A Two-Helix Interface on a Bacterial DUF4143 Domain

The site considered here posed a mixed chemical problem. The target, a DUF4143 domain-containing protein from Fluviicola, presented a patch of leucine, valine, tyrosine and tryptophan side chains, closely bordered by lysines, an arginine and aspartates. A binder had to cover the apolar part without leaving it exposed to water, and also had to place charged and polar groups where the surrounding charges could accept them. The candidate was a minibinder of 68 residues that met the site with two helices.

Target sequence: MIERTLEPIFRQKCQESKIVVLKGARRTGRLTLVSRVFNLENSSIGLIDCSNKKELQIFRKGGLDSLKTFSEGKKVIIIRDAQLLESLQDYIDFAIENEVLENVVLICSFEPELHEDLWEALREQGLELNLFPLSYSESAKFYGLVQEDKELEQRLIYGYYPEVIMNQDESERIVSEIIESSIFTQLGASERINKKENLIKLLRHLAFNIGKVISFNDLGRKCGLDNETVERYVKLFAKANLLVLISSYNNGHRYELKKSHVVYFLDNGIRNALIRAFQPLEFRNDVEELWRNFVISERYKANQYAGKTPEVFFWLTHTKQEVDYLELNNGEAFGVKMSWDDSKKIKIPTSFGELYPQVKVTGISKKTFWTFLRK

Starting binder sequence: SKEEAIDEFIEIMSKEIDNITDAMKDIVRELTGGKPSPARDAGNAVVEKISSAMYLILFIIVVELDNL

Computed backbone of the complex, before any changes:
Amino acid sequence: MIERTLEPIFRQKCQESKIVVLKGARRTGRLTLVSRVFNLENSSIGLIDCSNKKELQIFRKGGLDSLKTFSEGKKVIIIRDAQLLESLQDYIDFAIENEVLENVVLICSFEPELHEDLWEALREQGLELNLFPLSYSESAKFYGLVQEDKELEQRLIYGYYPEVIMNQDESERIVSEIIESSIFTQLGASERINKKENLIKLLRHLAFNIGKVISFNDLGRKCGLDNETVERYVKLFAKANLLVLISSYNNGHRYELKKSHVVYFLDNGIRNALIRAFQPLEFRNDVEELWRNFVISERYKANQYAGKTPEVFFWLTHTKQEVDYLELNNGEAFGVKMSWDDSKKIKIPTSFGELYPQVKVTGISKKTFWTFLRK
Amino acid sequence: SKEEAIDEFIEIMSKEIDNITDAMKDIVRELTGGKPSPARDAGNAVVEKISSAMYLILFIIVVELDNL
């Protein structure tokens, strides 16, 4: 089994606190991670699997009382896809006061509805943990750096979902199945999301336009949604760790783009499946976009696992001068320009250097991207 | 600190790798008459493979240094 960067962090948080929220998309290995910390065959550990339709119906119908009854005699309760339960806040209130329960682990693919006071406490203590598809670092540690380097082009096409990496001869089928059975089904299961078809269309437009400036109004027109609804769903997808929304950096200079957004998906395979594009790199025209999506998603995963929450931007002018990625933390900033094609030197816009001489911008390529991802 | 020393090492070694890569490209250009040709393309392809291997070796070293 591939070791997850999050495992020691999850273990420590479970030792320090009763309530831990583990967010991650289905099929990223959430339950596998939990099972490495808690022996699920132990009779003092209870699993409520809301991804099982029969179990979900039982606990929805039984409400809080059914959760309490199931918890009798247990030291640990694990709830898979806990976001699907309506009585969750009341159960957590019960669990906090219960002297026998040592741990309650909430596994969520979408953010559960909990009181804001509870969210504040969890986040302040680092008890909201995020699991992503495998990282380059996790895969390289398991297969070895040389082998993972050989596989990099395949990773840009099929992504990093564990099942995809472990079954390479079925990669396209598996990624397509993940989208259909895990992402689209979960969107349709939410009572707050009743326009599933429009949301799928929105996701496909976002995937087609990774790294390009998007307009919520334009997307709304294309998807049959108003712009406020589009913005709300894009933010919902970001909270579900499907994609990241990055804003333009604008400090009032005339030729800088006003407030604008770009989107990157946290997995290249998911992005490619949404647009049905699994061609080898030599037969496609979006290799630089795939590269940028990969590097930015990997940096995001690295920051999250390190407990870092920097502000992230892109910089773009009306004349198309660009710095792909800016990271700001505690008044210090750096920028990155990235290119898959390393046959030419990466050029840093002189206009950026004139406006922001204090911000170092580094060019990275497929040879050097690991320097950006390190720690 | 350890992290700062490793970062400095990466910067120094990357500069050296780039210098070696440029020198090898210069040699290929002189050996092939300074003009575009299939021989020049083949030589540059070999240089790029060597450069990529040097960066991969650096990465391996850095991972081991991080683990000390």

The structures and the binding outcomes described below were all computed; none was measured in the laboratory.

In the starting complex, the binder's second helix supplied most of the contact. Its Leu56 lay against the target's Leu145, Val146 and Asp149, its Phe59 against Tyr136, Leu145 and Trp370, and its Leu58 and Val62 against Trp370. Binder residues Glu48 and Ser51 engaged the target's Lys367, while Tyr55 covered Lys367 and Thr368. The first helix was anchored mainly at the target's Arg374, through Ile6, Asp7 and Ile10, with Ile10 also touching Trp370. Binder Asp66, near the end of the second helix, formed a further salt bridge with Arg374. Each mutant below was compared with the parent sequence, meaning the best design reached by that point.

The first change was F59H, in the middle of the second helix. The mutant appeared to improve binding to the target, by prediction, and it became the parent sequence. Phe59 had rested on the target's Tyr136, Leu145 and Trp370, and His59 kept all three contacts. Elsewhere, binder Glu11 gained a salt bridge with Lys360 and Leu56 lost its contact with Asp149. A plausible reason is that histidine remains a flat aromatic ring, able to lie against tyrosine and tryptophan, while adding polarity that suits a site with so many polar neighbors.

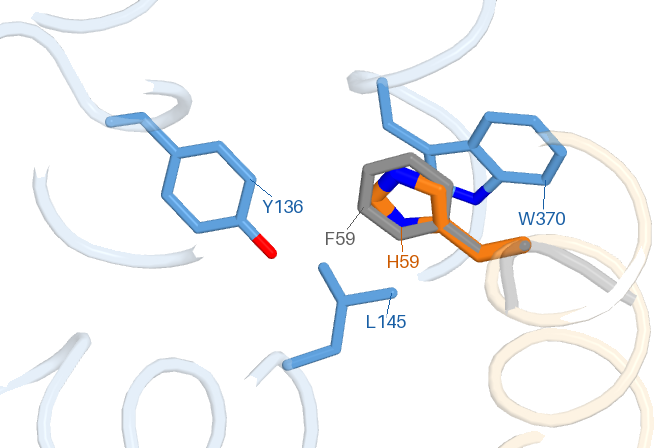
Close-up of F59H, with the binder's old side chain in gray, the new one in orange, and the target's Tyr136, Leu145 and Trp370 in blue. The close-ups each come from a single predicted structure, whose polar contacts are dashed; only those that persist from model to model count as bonds in the text.

The same position was then changed again, with H59R. The binder bearing this change was predicted to stick to the target worse than the parent sequence, so His59 was retained. Arg59 still touched the target's Tyr136, Leu145 and Trp370, and even formed a hydrogen bond to Tyr136, but binder Leu56 lost its contact with Leu145. Polarity alone was therefore not enough at this position. Arginine is long, charged and not aromatic, and it may be a poorer partner than histidine for this largely apolar and aromatic pocket.

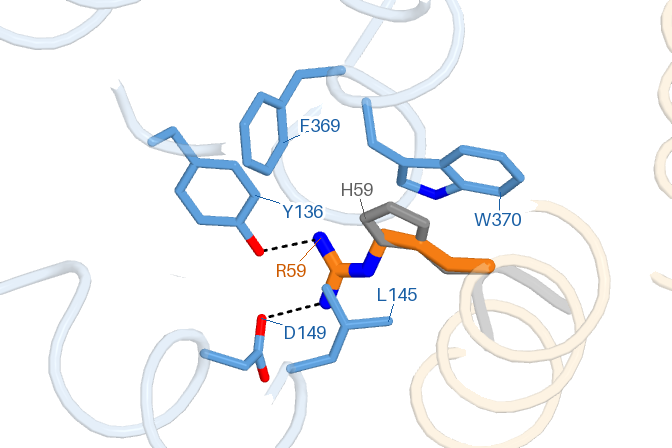
Close-up of H59R, drawn with the target's Tyr136, Leu145 and Trp370 among the surrounding residues.

Next came L58S, one position earlier on the second helix. With this change, the binder appeared to bind the target less tightly in the model, and the parent sequence stood. Leu58 had lain against the target's Trp370; Ser58 still touched it, but with a much smaller and more polar side chain. The first helix gained contacts at the same time: binder Glu3 formed a salt bridge with Arg374, and Ile10 reached Trp370 and Thr371. These gains did not offset the change, which suggests that tryptophan was better served here by a sizeable apolar partner.

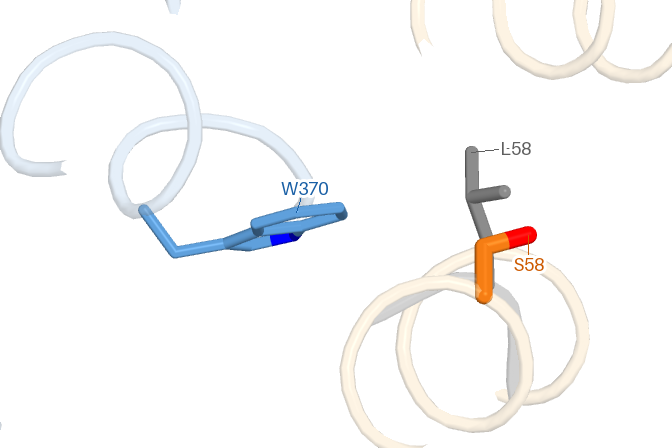
Close-up of L58S beside the target's Trp370.

Attention then moved to the first helix, with I10D. The mutant appeared to impair binding to the target severely, by prediction, and was not carried forward. In the parent sequence Ile10 lay against the target's Arg374. For the mutant, the model could not settle on a reliable placement against the target, so no dependable contacts can be described. An aspartate near an arginine might have been expected to form a salt bridge, yet none was confidently seen. The likeliest inference is that this position needed an apolar side chain, and that burying a negative charge there was costly.

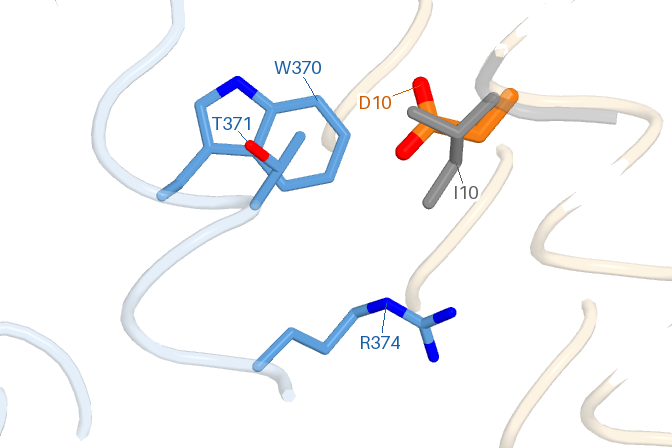
Close-up of I10D, with the target's Trp370, Thr371 and Arg374.

The neighboring change, E11I, removed a charge instead of adding one. The binder bearing it was predicted to stick to the target about as well as the parent sequence, which was left unchanged. Glu11 had made a salt bridge with the target's Lys360, and Ile11 made no lasting contact of its own. Binder Ile10 meanwhile gained a contact with Trp370. The lost salt bridge seems to have been worth little, perhaps because charge pairs at a protein surface also give up favorable contact with water when they form.

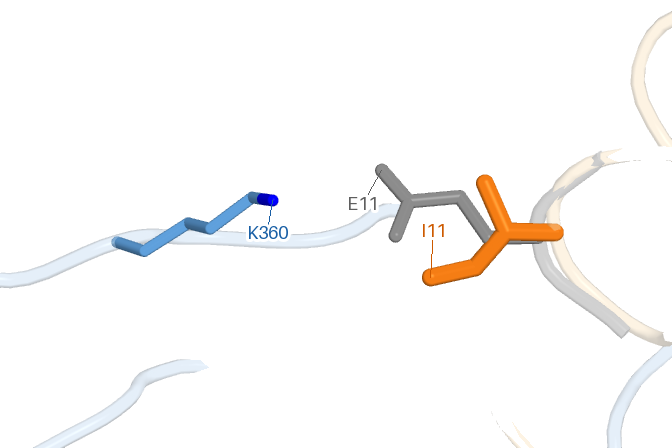
Close-up of E11I, with the target's Lys360.

L56V trimmed a leucine on the second helix to the slightly smaller valine. With this change, the binder appeared to bind the target less tightly, according to the prediction, and Leu56 stayed. In the parent sequence Leu56 covered the target's Leu145 and Val146. Val56 kept Val146 and touched Asp149, but it no longer reached Leu145. Both side chains are apolar, so the difference was mainly one of size: the shorter one probably left part of the apolar surface poorly covered.

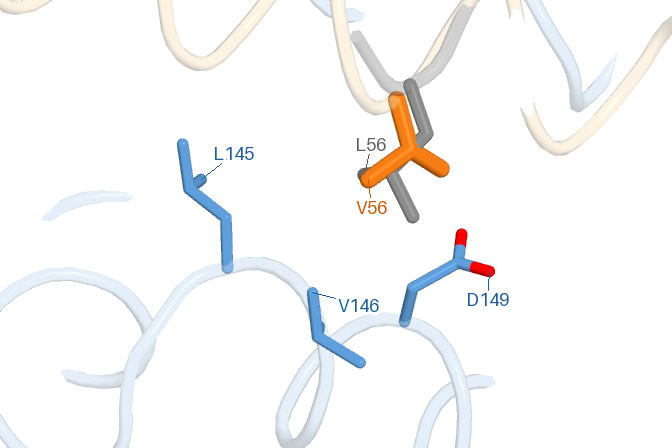
Close-up of L56V, with the target's Leu145, Val146 and Asp149.

S52H placed a larger, polar ring one helical turn before Leu56. The mutant appeared to improve binding to the target, by prediction, and replaced the parent sequence, which now carried both His52 and His59. Ser52 had made only marginal contact with the target's Asp342 and Lys367. His52 formed a hydrogen bond to Asp149 and lay against Asp149, Lys366 and Lys367, while binder Leu56 regained its contact with Asp149. The gain plausibly came from a side chain long enough to reach a hydrogen-bonding partner that serine had left unused.

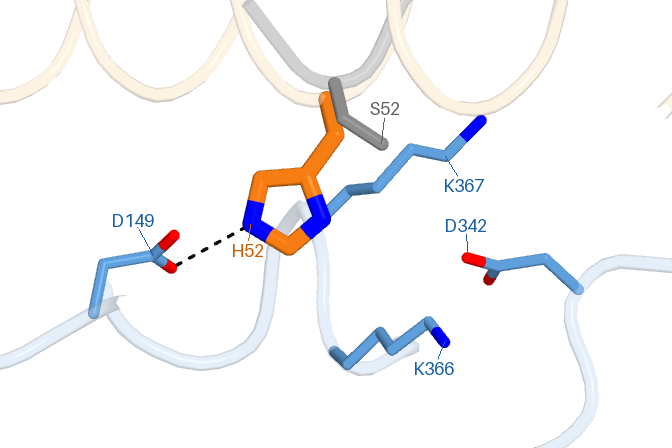
Close-up of S52H, with the target's Asp149, Asp342, Lys366 and Lys367.

With His52 in place, L56V was tried a second time. The binder bearing it was again predicted to stick to the target worse than the parent sequence, and Leu56 was kept. Leu56 now touched the target's Leu145, Val146 and Asp149, whereas Val56 held only Asp149. The new histidine nearby had not relaxed the demand at this position. As before, the smaller side chain seems to have covered too little of the apolar pair.

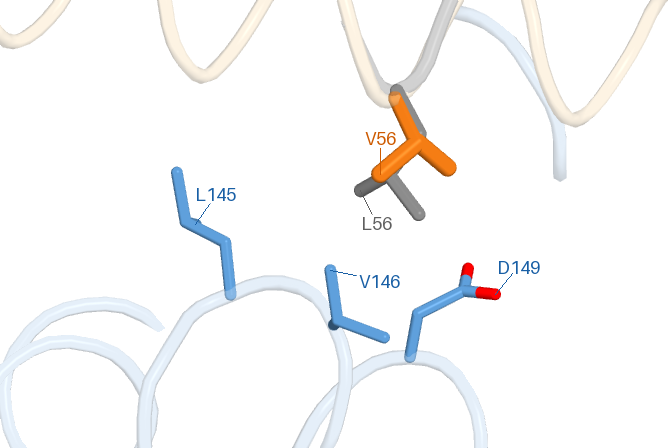
Close-up of L56V in the background carrying His52, with the target's Leu145, Val146 and Asp149.

D7H tested the charged contact at the start of the first helix. With this change, the binder appeared to bind the target about as tightly, in the model, and the parent sequence was not replaced. Asp7 had formed a salt bridge with the target's Arg374; His7 made no lasting contact. Binder Asp66 also paired with Arg374, so the arginine may not have depended on Asp7 for a negatively charged partner.

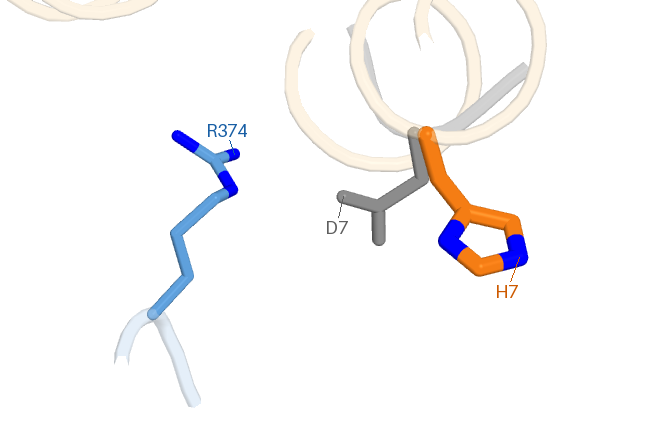
Close-up of D7H, with the target's Arg374.

One position earlier, I6W put a large aromatic side chain in place of isoleucine. The mutant appeared to impair binding to the target, by prediction, and Ile6 was retained. Ile6 had rested on the target's Arg374, but Trp6 made only slight contact with it. Binder Asp7 lost its salt bridge with Arg374, and Ile10 lost its contact with the same residue. Since losing the Asp7 salt bridge had made little difference in the D7H mutant, that loss alone is an unlikely explanation; the bulk of tryptophan may have disturbed the first helix's fit more broadly.

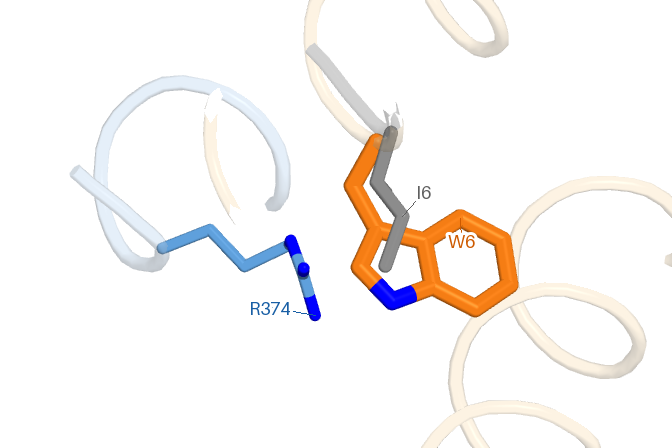
Close-up of I6W, with the target's Arg374.

S51D offered a negative charge to a lysine. The binder bearing this change was predicted to stick to the target worse than the parent sequence, and Ser51 remained. Ser51 had made a hydrogen bond to the target's Lys367. Asp51 did form a salt bridge with that lysine, but binder Glu48 lost its own salt bridge with it, and His52 lost its contact with Lys366. The mutant thus appears to have exchanged one charge pair for another instead of adding one, while giving up part of the surrounding contact.

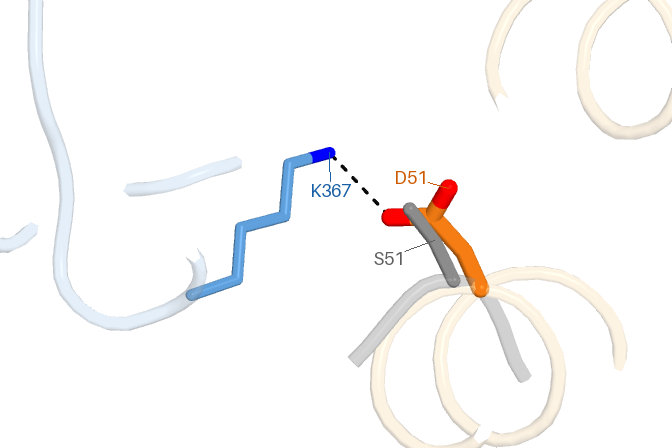
Close-up of S51D, with the target's Lys367.

V62Y enlarged an apolar side chain late in the second helix. With this change, the binder appeared to bind the target less tightly, by prediction, and Val62 was kept. Val62 had touched the target's Trp370 and Arg374; Tyr62 kept only Trp370. Binder Ile10 gained a contact with Trp370, but Asp66 lost its salt bridge with Arg374. An added aromatic ring might have seemed welcome beside a tryptophan, yet the larger side chain probably fitted too poorly to preserve the neighboring contacts with the arginine.

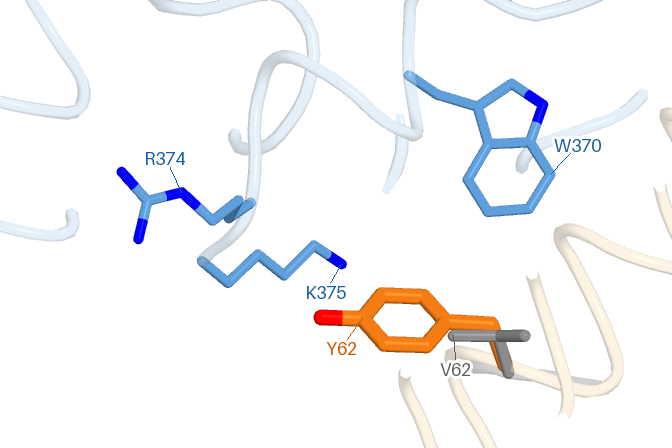
Close-up of V62Y, with the target's Trp370, Arg374 and Lys375.

I60M exchanged one apolar side chain for another. The mutant appeared to have no real effect on binding to the target, by prediction, and the parent sequence stood. Ile60 had lain against the target's Leu145, and Met60 did the same. The two side chains are similar in size and both are apolar, which fits the unchanged outcome.

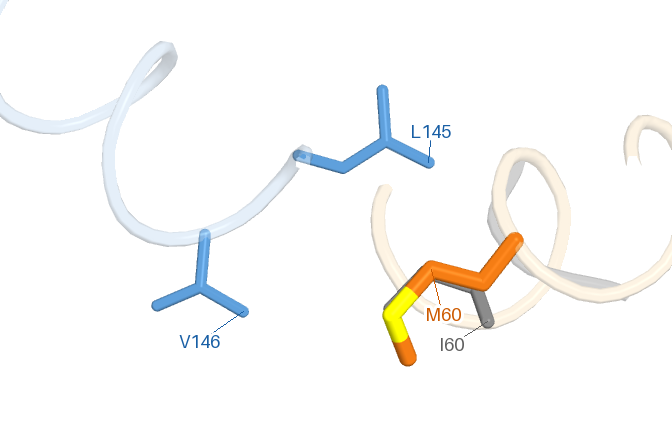
Close-up of I60M, with the target's Leu145 and Val146.

L56Q kept much of leucine's length but made its end polar. The binder bearing it was predicted to stick to the target worse than the parent sequence, so Leu56 was retained. Gln56 gained a hydrogen bond to the target's Asp149 but lost the contacts with Leu145 and Val146. Binder His52 lost its own hydrogen bond to Asp149 and its contacts with Asp149 and Lys366. A polar group facing two apolar residues was probably a poor exchange, especially when Asp149 already had a partner in His52.

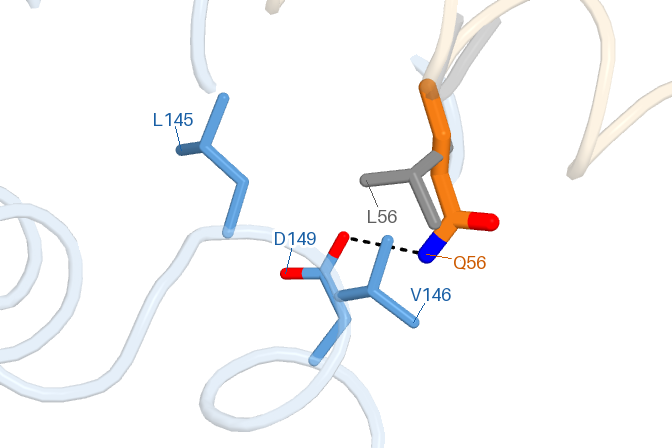
Close-up of L56Q, with the target's Leu145, Val146 and Asp149.

I6L returned to the first helix with a much milder change than tryptophan. With it, the binder appeared to bind the target about as tightly, in the model, and the parent sequence was left as it was. Ile6 had rested on the target's Arg374, while Leu6 made only slight contact there; binder Ile10 gained a contact with Trp370. Leucine and isoleucine are equally apolar and of the same size, so it is reasonable that this position accepted either.

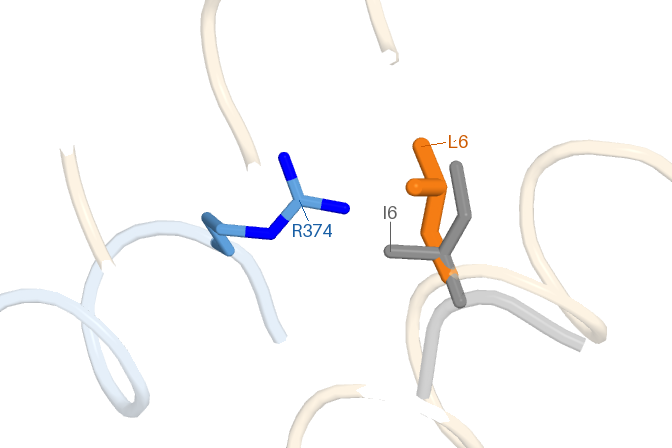
Close-up of I6L, with the target's Arg374.

L56D put a negative charge at the center of the second helix's contact surface. The mutant appeared to impair binding to the target, by prediction, and Leu56 was kept. All of leucine's contacts with the target's Leu145 and Val146 were gone, and Asp56 sat close to Asp149, a residue of the same charge. Binder His52 lost its hydrogen bond to Asp149 and its contact with it, although Ile10 gained a contact with Thr371. Repulsion between the two aspartates, added to the loss of apolar cover, offers a likely explanation.

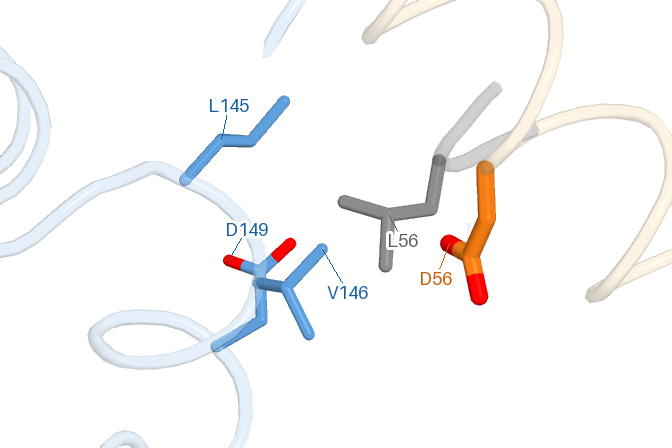
Close-up of L56D, with the target's Leu145, Val146 and Asp149.

The best design overall was therefore the parent sequence carrying F59H and S52H, and its predicted improvement over the starting binder was large.

Final binder sequence: SKEEAIDEFIEIMSKEIDNITDAMKDIVRELTGGKPSPARDAGNAVVEKISHAMYLILHIIVVELDNL

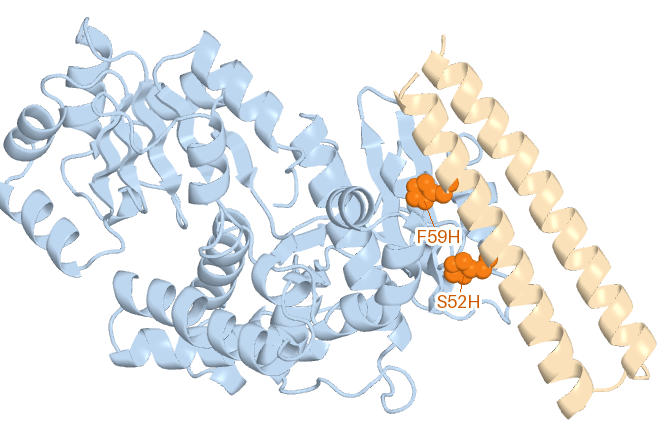
The whole final complex, with the target in pale blue, the binder in pale orange, and the side chains that differ from the start, His52 and His59, as orange spheres.

Taken together, the predictions favor a binder whose second helix carries the interface. Position 56 should hold leucine: the target's Leu145 and Val146 seem to want a full-sized apolar side chain, and valine, glutamine and aspartate were all predicted to be worse. Position 58 favors leucine over serine against Trp370, and position 60 accepts isoleucine or methionine against Leu145. At position 59, beside Tyr136, Leu145 and Trp370, histidine was favored over both phenylalanine and arginine, which points to a ring that is aromatic and also polar. At position 52, histidine was favored over serine, probably because it reaches Asp149.

At the edges, the predictions favor restraint. Valine at position 62 and serine at position 51 were preferred to tyrosine and aspartate, whose contacts came at the expense of their neighbors. On the first helix, position 10 should stay apolar, since aspartate there was predicted to be severely damaging, and position 6 takes isoleucine or leucine but not tryptophan. The salt bridges from positions 7 and 11 appear dispensable. What the predictions advise against is shrinking or charging the apolar center, crowding the contacts around Arg374, and assuming that a new salt bridge or hydrogen bond will repay the contacts it displaces.